The target is a putative sterol carrier protein from Cytophagales: MSLESFTERVKKVVGTDSGLGKSVKFDLKGEGVVFVDATQVPNVISHEDKEADCTVKISEENANKMIDGDLNLMAAYMTGKVKVNGDMEMAMKVVQLIARRVKEGNI

The starting binder is a nanobody (VHH) of 122 residues: EVQLVESGGGLVQPGGSLRLSCAASGFTFEDDVSGWFRQAPGQEREFVALIYGYSSSEDYEDSAKGRFTISRDNAKNTVYLQMNSLKPEDTGVYFCAAIFYRRKPQDYIVYWGQGTQVTVSS

In silico complex, binder last:
């Protein structure tokens, strides 16, 4: 249930062009990955486990909270609830993107 | 050596105000991410406010919006949290934290202060 459900939520957050400009991979800790390639428009979402500019290792529970706007990714990283490796500016952009989508009321 | 030193905590009545300060030494606030977290007894450390150095944008947890303001004074190398309209549920230890970017892209270190107690009680 978790990987496919989370993937559909990520698609809604990303839309056609997230504006991220690089790649971000959400690693669900052995439950698979969601890879967002925002170097192309339309942005490409896959389950391919390859190197990304930014990797977010996060439980399914915390990933859903993040998309809900109930967990700030940068704050979660700083408190050790989530591991973020790679381009930290990408993590900051992900925070802003989610905040925008939550404010829009569509996720 | 990087150090973050908080000050400005104390006991205040509901509706009161406090201004927390976080002075940094060993690095200069620039493109870092810094901010404030709080921990109430029996609770996990919670996000309160973050300021993003490169854009000066700010994030607040929901209950702090409209009451708290995070700011930065580059001349004093200090990050502030102005807390107005304080409520008993704001009680806790407030920690300053920052991410310091070394020269390499994946070389981030999170630094924490020792914390300052804020108690909102009649």
């Amino acid at each position: 249930m978790s990987l496919e459900s989370f993937t559909e939520r990520v698609k809604k957050v990303v839309g056609t062009d997230s504006g991220l400009g690089k790649s971000v991979k959400f690693d669900l800790k052995g439950e698979g990955v969601v890879f967002v390639d925002a170097t192309q428009v339309p942005n490409v979402i896959s389950h391919e486990d390859k190197e990304a500019d930014c990797t977010v290792k996060i439980s399914e529970e915390n990933a859903n909270k993040m998309i809900d706007g109930d967990l700030n990714l940068m704050a979660a990283y700083m408190t050790g609830k989530v591991k973020v490796n790679g381009d930290m500016e990408m993590a900051m952009k992900v925070v802003q993107l989610i905040a925008r989508r939550v404010k829009e009321g569509n996720i | 050596e990087v150090q973050l030193v908080e000050s400005g905590g104390g006991l205040v009545q509901p509706g009161g105000s406090l201004r927390l300060s976080c002075a940094a030494s060993g690095f200069t606030f620039e493109d870092d991410v810094s901010g404030w977290f709080r921990q109430a007894p029996g609770q996990e450390r919670e996000f309160v406010a973050l300021i993003y150095g490169y854009s000066s944008s700010e994030d607040y947890e929901d209950s702090a919006k409209g009451r708290f303001t995070i700011s930065r004074d580059n001349a004093k190398n200090t990050v502030y949290l102005q807390m107005n309209s304080l409520k008993p549920e704001d009680t806790g230890v407030y920690f300053c934290a920052a991410i310091f970017y070394r020269r390499k892209p994946q070389d981030y270190i999170v630094y924490w202060g020792q914390g300052t107690q804020v108690t909102v009680s009649s």

The site is largely helical and rich in methionine. Target Met74, Ala75, Tyr77, Met78, Met88 and Met92 offer a nonpolar surface, while Asn72, Gln96 and the backbone at Gly86 offer hydrogen bonds. The starting binder meets the site with all three CDR loops and with framework residues including Phe37, Phe47 and Trp112. Numbering is sequential along each chain and follows no antibody scheme. All structures and effects on binding are computed, and none is measured.

Swapped into the starting design, Y108W boosts predicted binding. In CDR3, binder Tyr108 rests against target Met88 and hydrogen-bonds to the backbone of Gly86 and Met88. Tryptophan keeps the Gly86 bond, adds a backbone hydrogen bond to target Tyr77, and lies against Met74, Tyr77, Val84, Gly86, Met88 and Ala91. The larger indole probably fills this nonpolar patch more fully while still offering a hydrogen-bond donor. This variant becomes the running best.

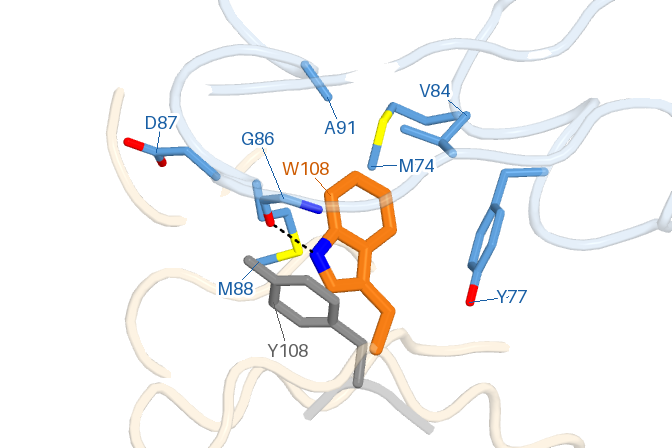
Y108W beside target Met74, Tyr77, Val84, Gly86 and Met88, with the old side chain gray, the new one orange and target residues blue. The close-ups each come from a single predicted structure, whose polar contacts are dashed; a bond that most other predictions lack is treated as absent in the text.

Q106H is predicted to make the binder less potent than the running best. Binder Gln106, in CDR3, touches the target loop at Gly86, whereas histidine finds no lasting partner. So small a contact may not be the whole explanation.

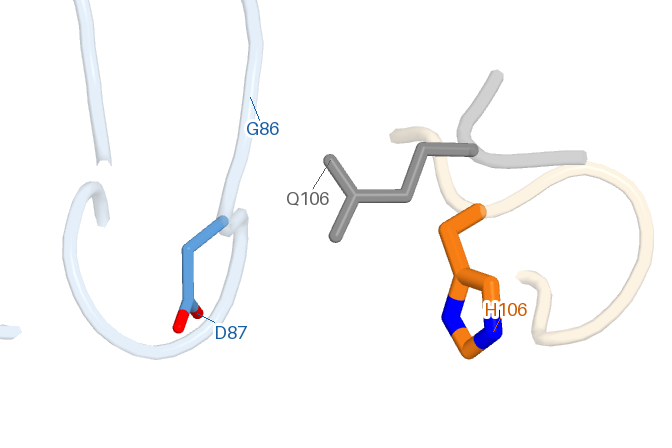
Q106H near target Gly86 and Asp87.

Computed against the running best, I99L with Q106R is flat for binding. In CDR3, leucine meets the same target residues as binder Ile99, namely Tyr77, Met78 and Met88, as suits a hydrophobe of equal size. Binder Arg106 gives up target Gly86. Both mutations may be tolerated, or their effects may cancel, and neither is kept.

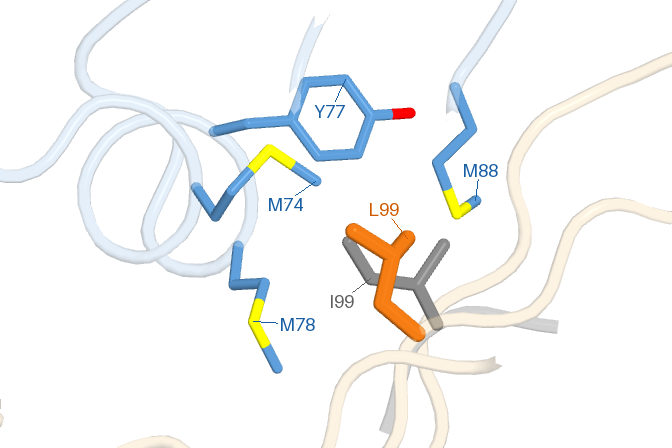
I99L with target Met74, Tyr77, Met78 and Met88.

In the presence of S57I, modelled binding appears diminished. Binder Ser57, in CDR2, hydrogen-bonds to target Gln96, while isoleucine has no hydroxyl and leans on target Arg100 instead. Binder Trp108 also loses its bond to target Gly86, and binder Asp62 nears the like charge of target Asp70. A nonpolar side chain seems a poor match for this polar edge.

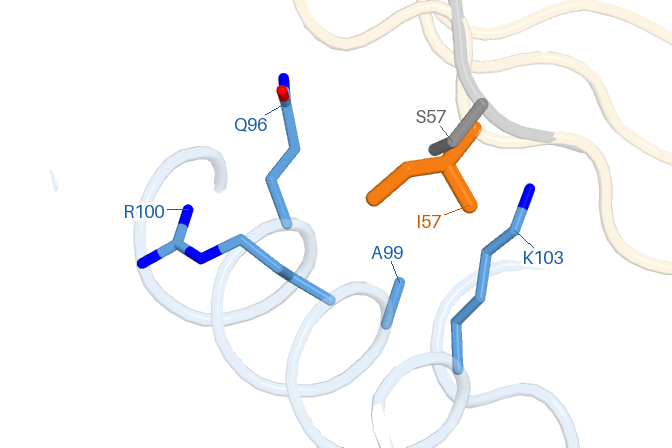
S57I near target Gln96 and Arg100, with the old binder laid onto the new pose.

Introduced together into the running best, Y52F and I99Y severely impair predicted binding. Removing the hydroxyl of binder Tyr52, in CDR2, removes its hydrogen bond to target Asn72. Binder Tyr99 adds target Met74 to its neighbours, but binder Trp108 loses its hold on Met74 and Tyr77. The new ring may crowd the tryptophan, although this variant cannot separate the two mutations.

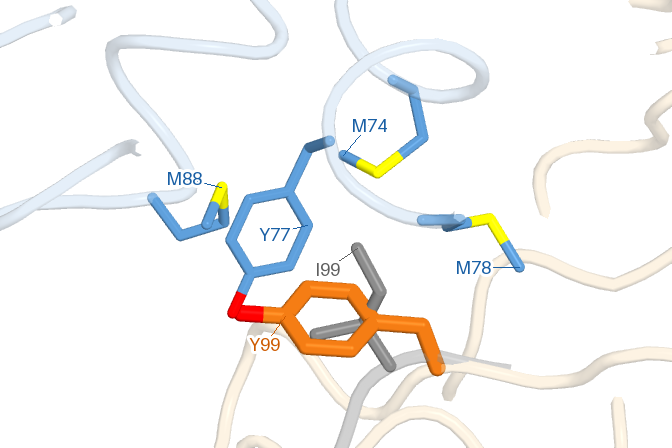
I99Y among target Met74, Tyr77, Met78 and Met88.

S57T with Q106G is expected to leave the binder less potent than the running best. Threonine retains a hydroxyl yet does not reproduce the serine's bond to target Gln96, and glycine loses the glutamine's contact with target Gly86. The bond from binder Trp108 to Gly86 goes too. Either the added branch or a more flexible CDR3 could be responsible.

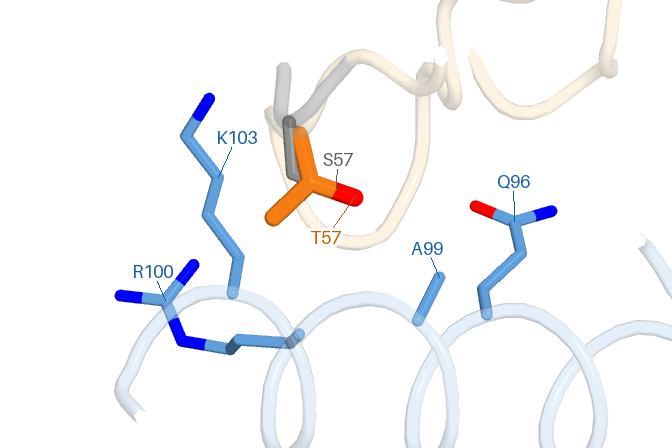
S57T near target Gln96 and Arg100, with the old binder superposed on the new pose.

For L50I with V110I, the computed outcome is strongly negative for binding relative to the running best. Binder position 50, in CDR2, still meets target Met74 and Ala75, and position 110, in CDR3, still meets Tyr77 and Met78. The losses lie elsewhere: binder Ile99 leaves target Met88, and binder Trp108 no longer bonds to target Gly86. Altered side-chain shapes may seat CDR3 differently, but the contacts do not explain the size of the drop.

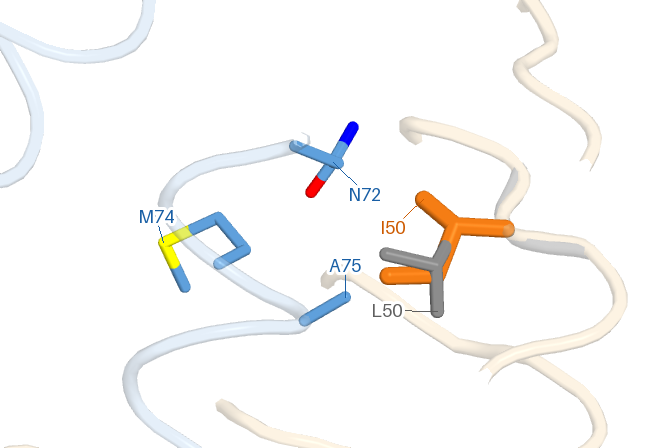
L50I beside target Asn72, Met74 and Ala75, with the old binder laid onto the new pose.

With L50V and Y54H present, predicted binding appears greatly diminished. In the running best, binder Leu50 lies against target Met74 and Ala75, and binder Tyr54 against target Glu89. Both CDR2 side chains shrink, which may cost useful surface, but the variant cannot be placed reliably on the target, so there are no new contacts to examine.

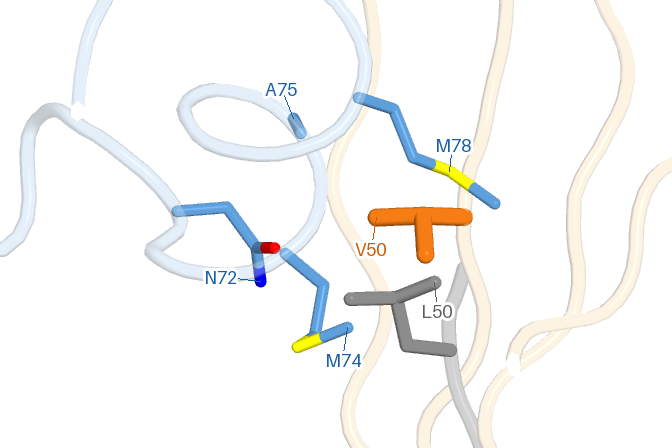
L50V with target Asn72, Met74, Ala75 and Met78.

Placed in the running best, Q106Y weakens predicted binding. Tyrosine keeps the glutamine's contact with target Gly86 and extends to Asp87. The contacts do not account for the decline, and touching more of this loop is evidently no guarantee of a gain.

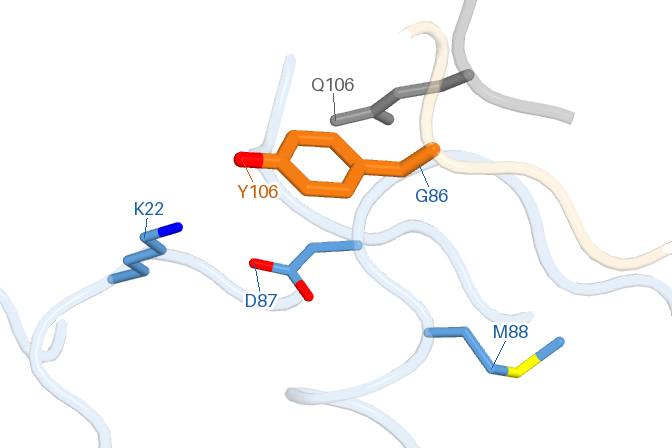
Q106Y near target Lys22, Gly86, Asp87 and Met88.

D32S with the reversion W108Y is predicted to render the binder less potent than the running best. Binder Asp32, in CDR1, only grazes target Met88, and serine makes no stable contact. Binder Tyr108 retains target Met88 and the backbone bond to Tyr77, but gives up the indole's reach to Met74, Val84 and Ala91. Given the earlier result for Y108W alone, the reversion is the likelier cause.

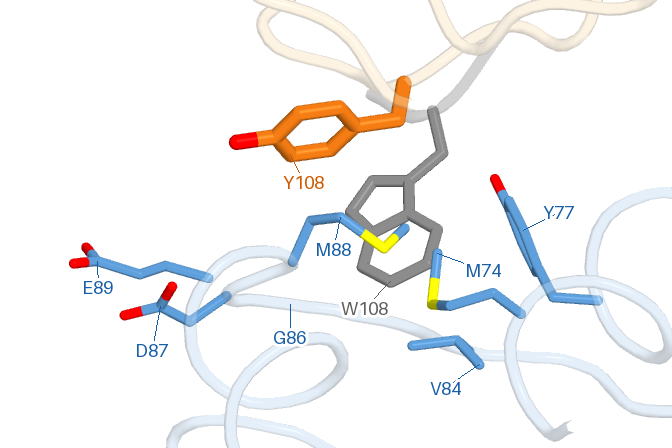
W108Y among target Met74, Tyr77, Val84, Gly86 and Met88.

Compared with the running best, Q106E with V110T computes as negative for binding. Binder Glu106 loses target Gly86 and puts a negative charge near a loop that carries target Asp87. Binder Thr110 trades a valine methyl for a hydroxyl, keeping target Met78 but losing Tyr77. Either change could contribute.

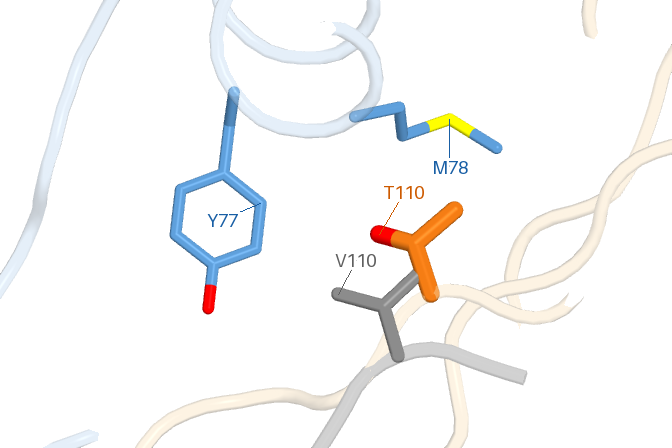
V110T beside target Tyr77 and Met78.

When A98V and I99M are both present in CDR3, modelled binding appears reduced. Binder position 98 only brushes target Met78 before and after, while Met99 keeps the isoleucine's partners and adds target Met74. Meanwhile binder Val33 loses Met74, and binder Tyr52 loses its bond to target Asn72. The pair may simply redistribute contacts at the expense of the other loops.

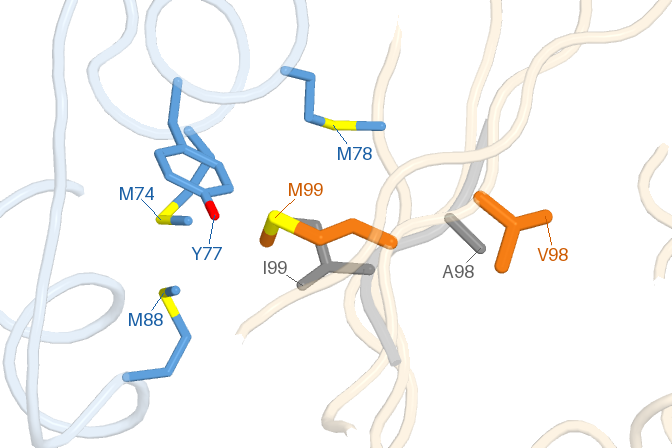
I99M and A98V with target Met74, Tyr77, Met78 and Met88.

Swapped into the running best, Y52D leaves predicted binding about the same. Binder Tyr52 bonds to target Asn72 and lies against Met74, Met92 and Val95. Aspartate keeps only Met92 of these and bonds to target Gln96, while binder Tyr54 picks up target Met88. The new contacts may offset the missing ring. The mutation is not carried forward.

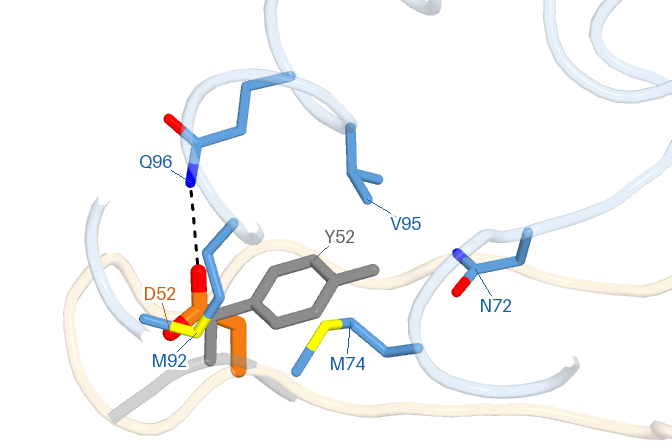
Y52D with target Asn72, Met74, Met92, Val95 and Gln96.

S55K with D59T is expected to make the binder less potent than the running best. In CDR2, binder Ser55 hydrogen-bonds to target Gln96, and binder Asp59 to target Asn72. Lysine settles on no partner, and threonine hardly reaches Asn72. Losing these polar links plausibly loosens the interface, though neither mutation is tested alone.

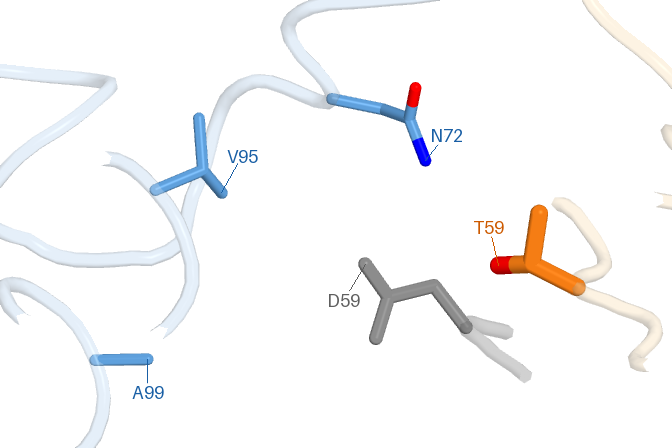
D59T near target Asn72, Val95 and Ala99.

The computed outcome for D32S with Y101F is level with the running best. Binder Ser32 drops a marginal contact with target Met88, and in CDR3 binder Phe101 rests on Met88 as the tyrosine does. Neither the carboxylate nor the hydroxyl seems essential, and the running best is unchanged.

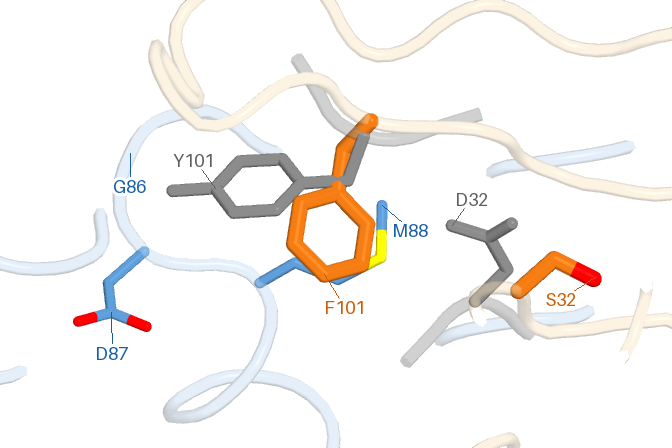
Y101F and D32S near target Gly86, Asp87 and Met88.

In the presence of L50W and V110T, predicted binding appears enhanced. Binder Trp50 keeps the leucine's contacts with target Met74 and Ala75, reaches Met78 and hydrogen-bonds to Asn72. Binder Thr110 meets target Tyr77 and Met78, as valine does. An indole suits a spot where methionines adjoin an amide, so the contacts suggest a role for Trp50, but no variant isolates it. Both mutations enter the running best.

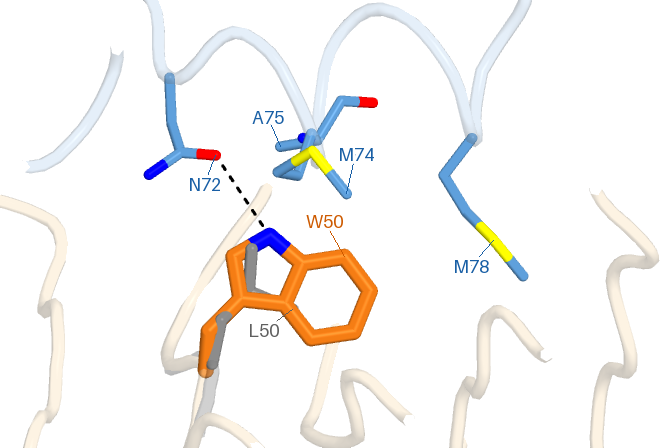
L50W beside target Asn72, Met74, Ala75 and Met78.

Added to this running best, V33I sharply impairs predicted binding. Binder Val33, in CDR1, sits against target Met88 and Met92, and with isoleucine no trustworthy arrangement of the complex emerges. Such a response to one extra carbon suggests that there is little spare room here.

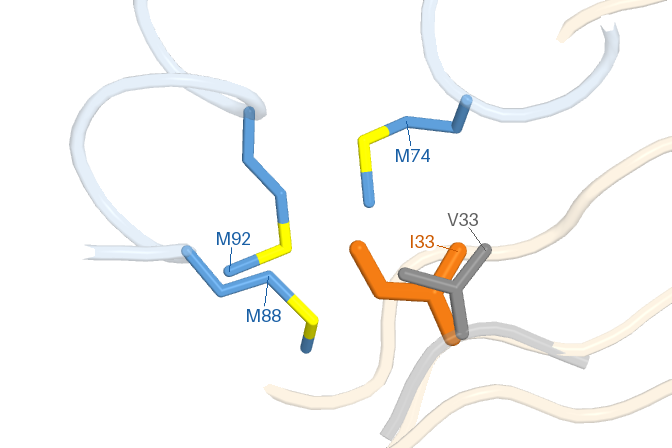
V33I near target Met74, Met88 and Met92, with the variant laid onto the earlier design's pose.

V33I with I99L is predicted to render the binder far less potent than the running best. The binder shifts on the target, its Ile33 losing target Met92 and its Leu99 losing target Met88. Binder Trp50 also parts from target Asn72 and Ala75, and new CDR2 contacts with target Glu89 do not compensate. Since V33I is damaging alone, it is probably the main cause.

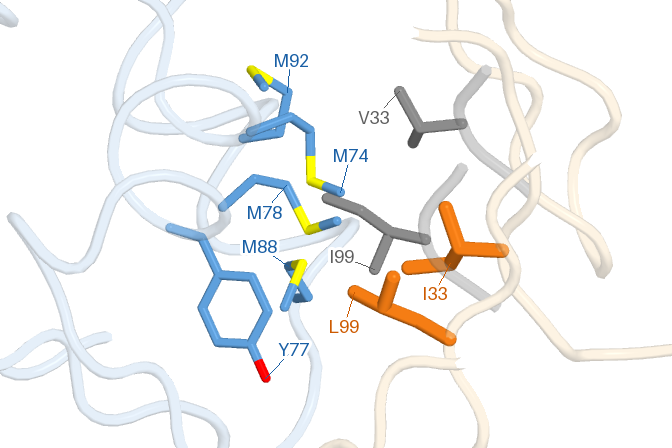
I99L and V33I with target Met74, Tyr77, Met78, Met88 and Met92.

Computed against the running best, F100A with I109V is strongly negative for binding. Neither binder Phe100 nor Ile109 touches the target consistently, yet trimming both leaves the binding mode unresolved. Interface contacts do not explain this, though the two residues may support the shape of CDR3.

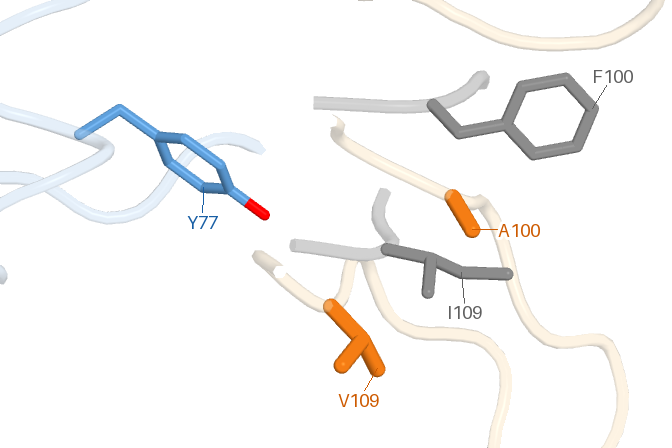
I109V and F100A with target Tyr77.

The best design overall carries L50W, Y108W and V110T: EVQLVESGGGLVQPGGSLRLSCAASGFTFEDDVSGWFRQAPGQEREFVAWIYGYSSSEDYEDSAKGRFTISRDNAKNTVYLQMNSLKPEDTGVYFCAAIFYRRKPQDWITYWGQGTQVTVSS

It is predicted to bind far better than the starting design, and confidence in its modelled interface is moderate.

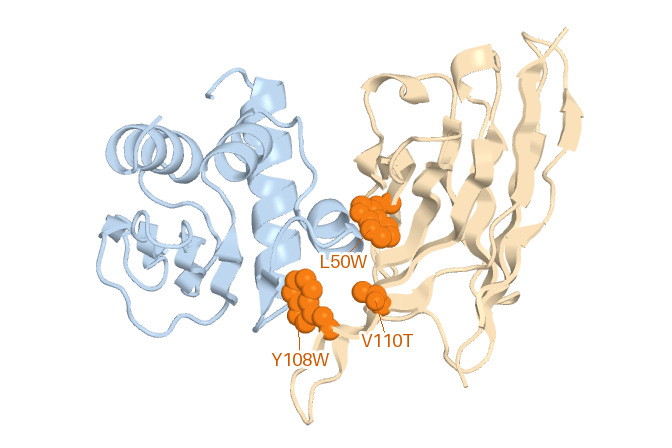
The whole final complex, with the target pale blue, the binder pale orange and the side chains that differ from the start as orange spheres.

The predictions favor a binder that covers this target's methionine-rich surface and hydrogen-bonds along its edges. The clearest preference is for tryptophan at binder position 108, spanning target Met74, Tyr77, Val84, Met88 and Ala91 and bonding to the Gly86 backbone. Tryptophan at binder position 50, tested only together with Thr110, similarly combines nonpolar contact with a bond to target Asn72. The favored design keeps a small valine at 33 and an aliphatic isoleucine at 99, with short polar side chains at 55, 57 and 59 and glutamine at 106, which no replacement improves on. Binder Phe37, Phe47 and Trp112 also line the interface but remain untested, while position 52 tolerates aspartate and 101 appears to tolerate phenylalanine.

The predictions disfavor isoleucine at binder position 33 or 57, and histidine or tyrosine at 106. On the weaker evidence of paired mutations, they also argue against an aromatic ring at 99, a beta-branched residue at 50, and trimming binder Phe100 and Ile109, even though these two make no lasting contact with the target.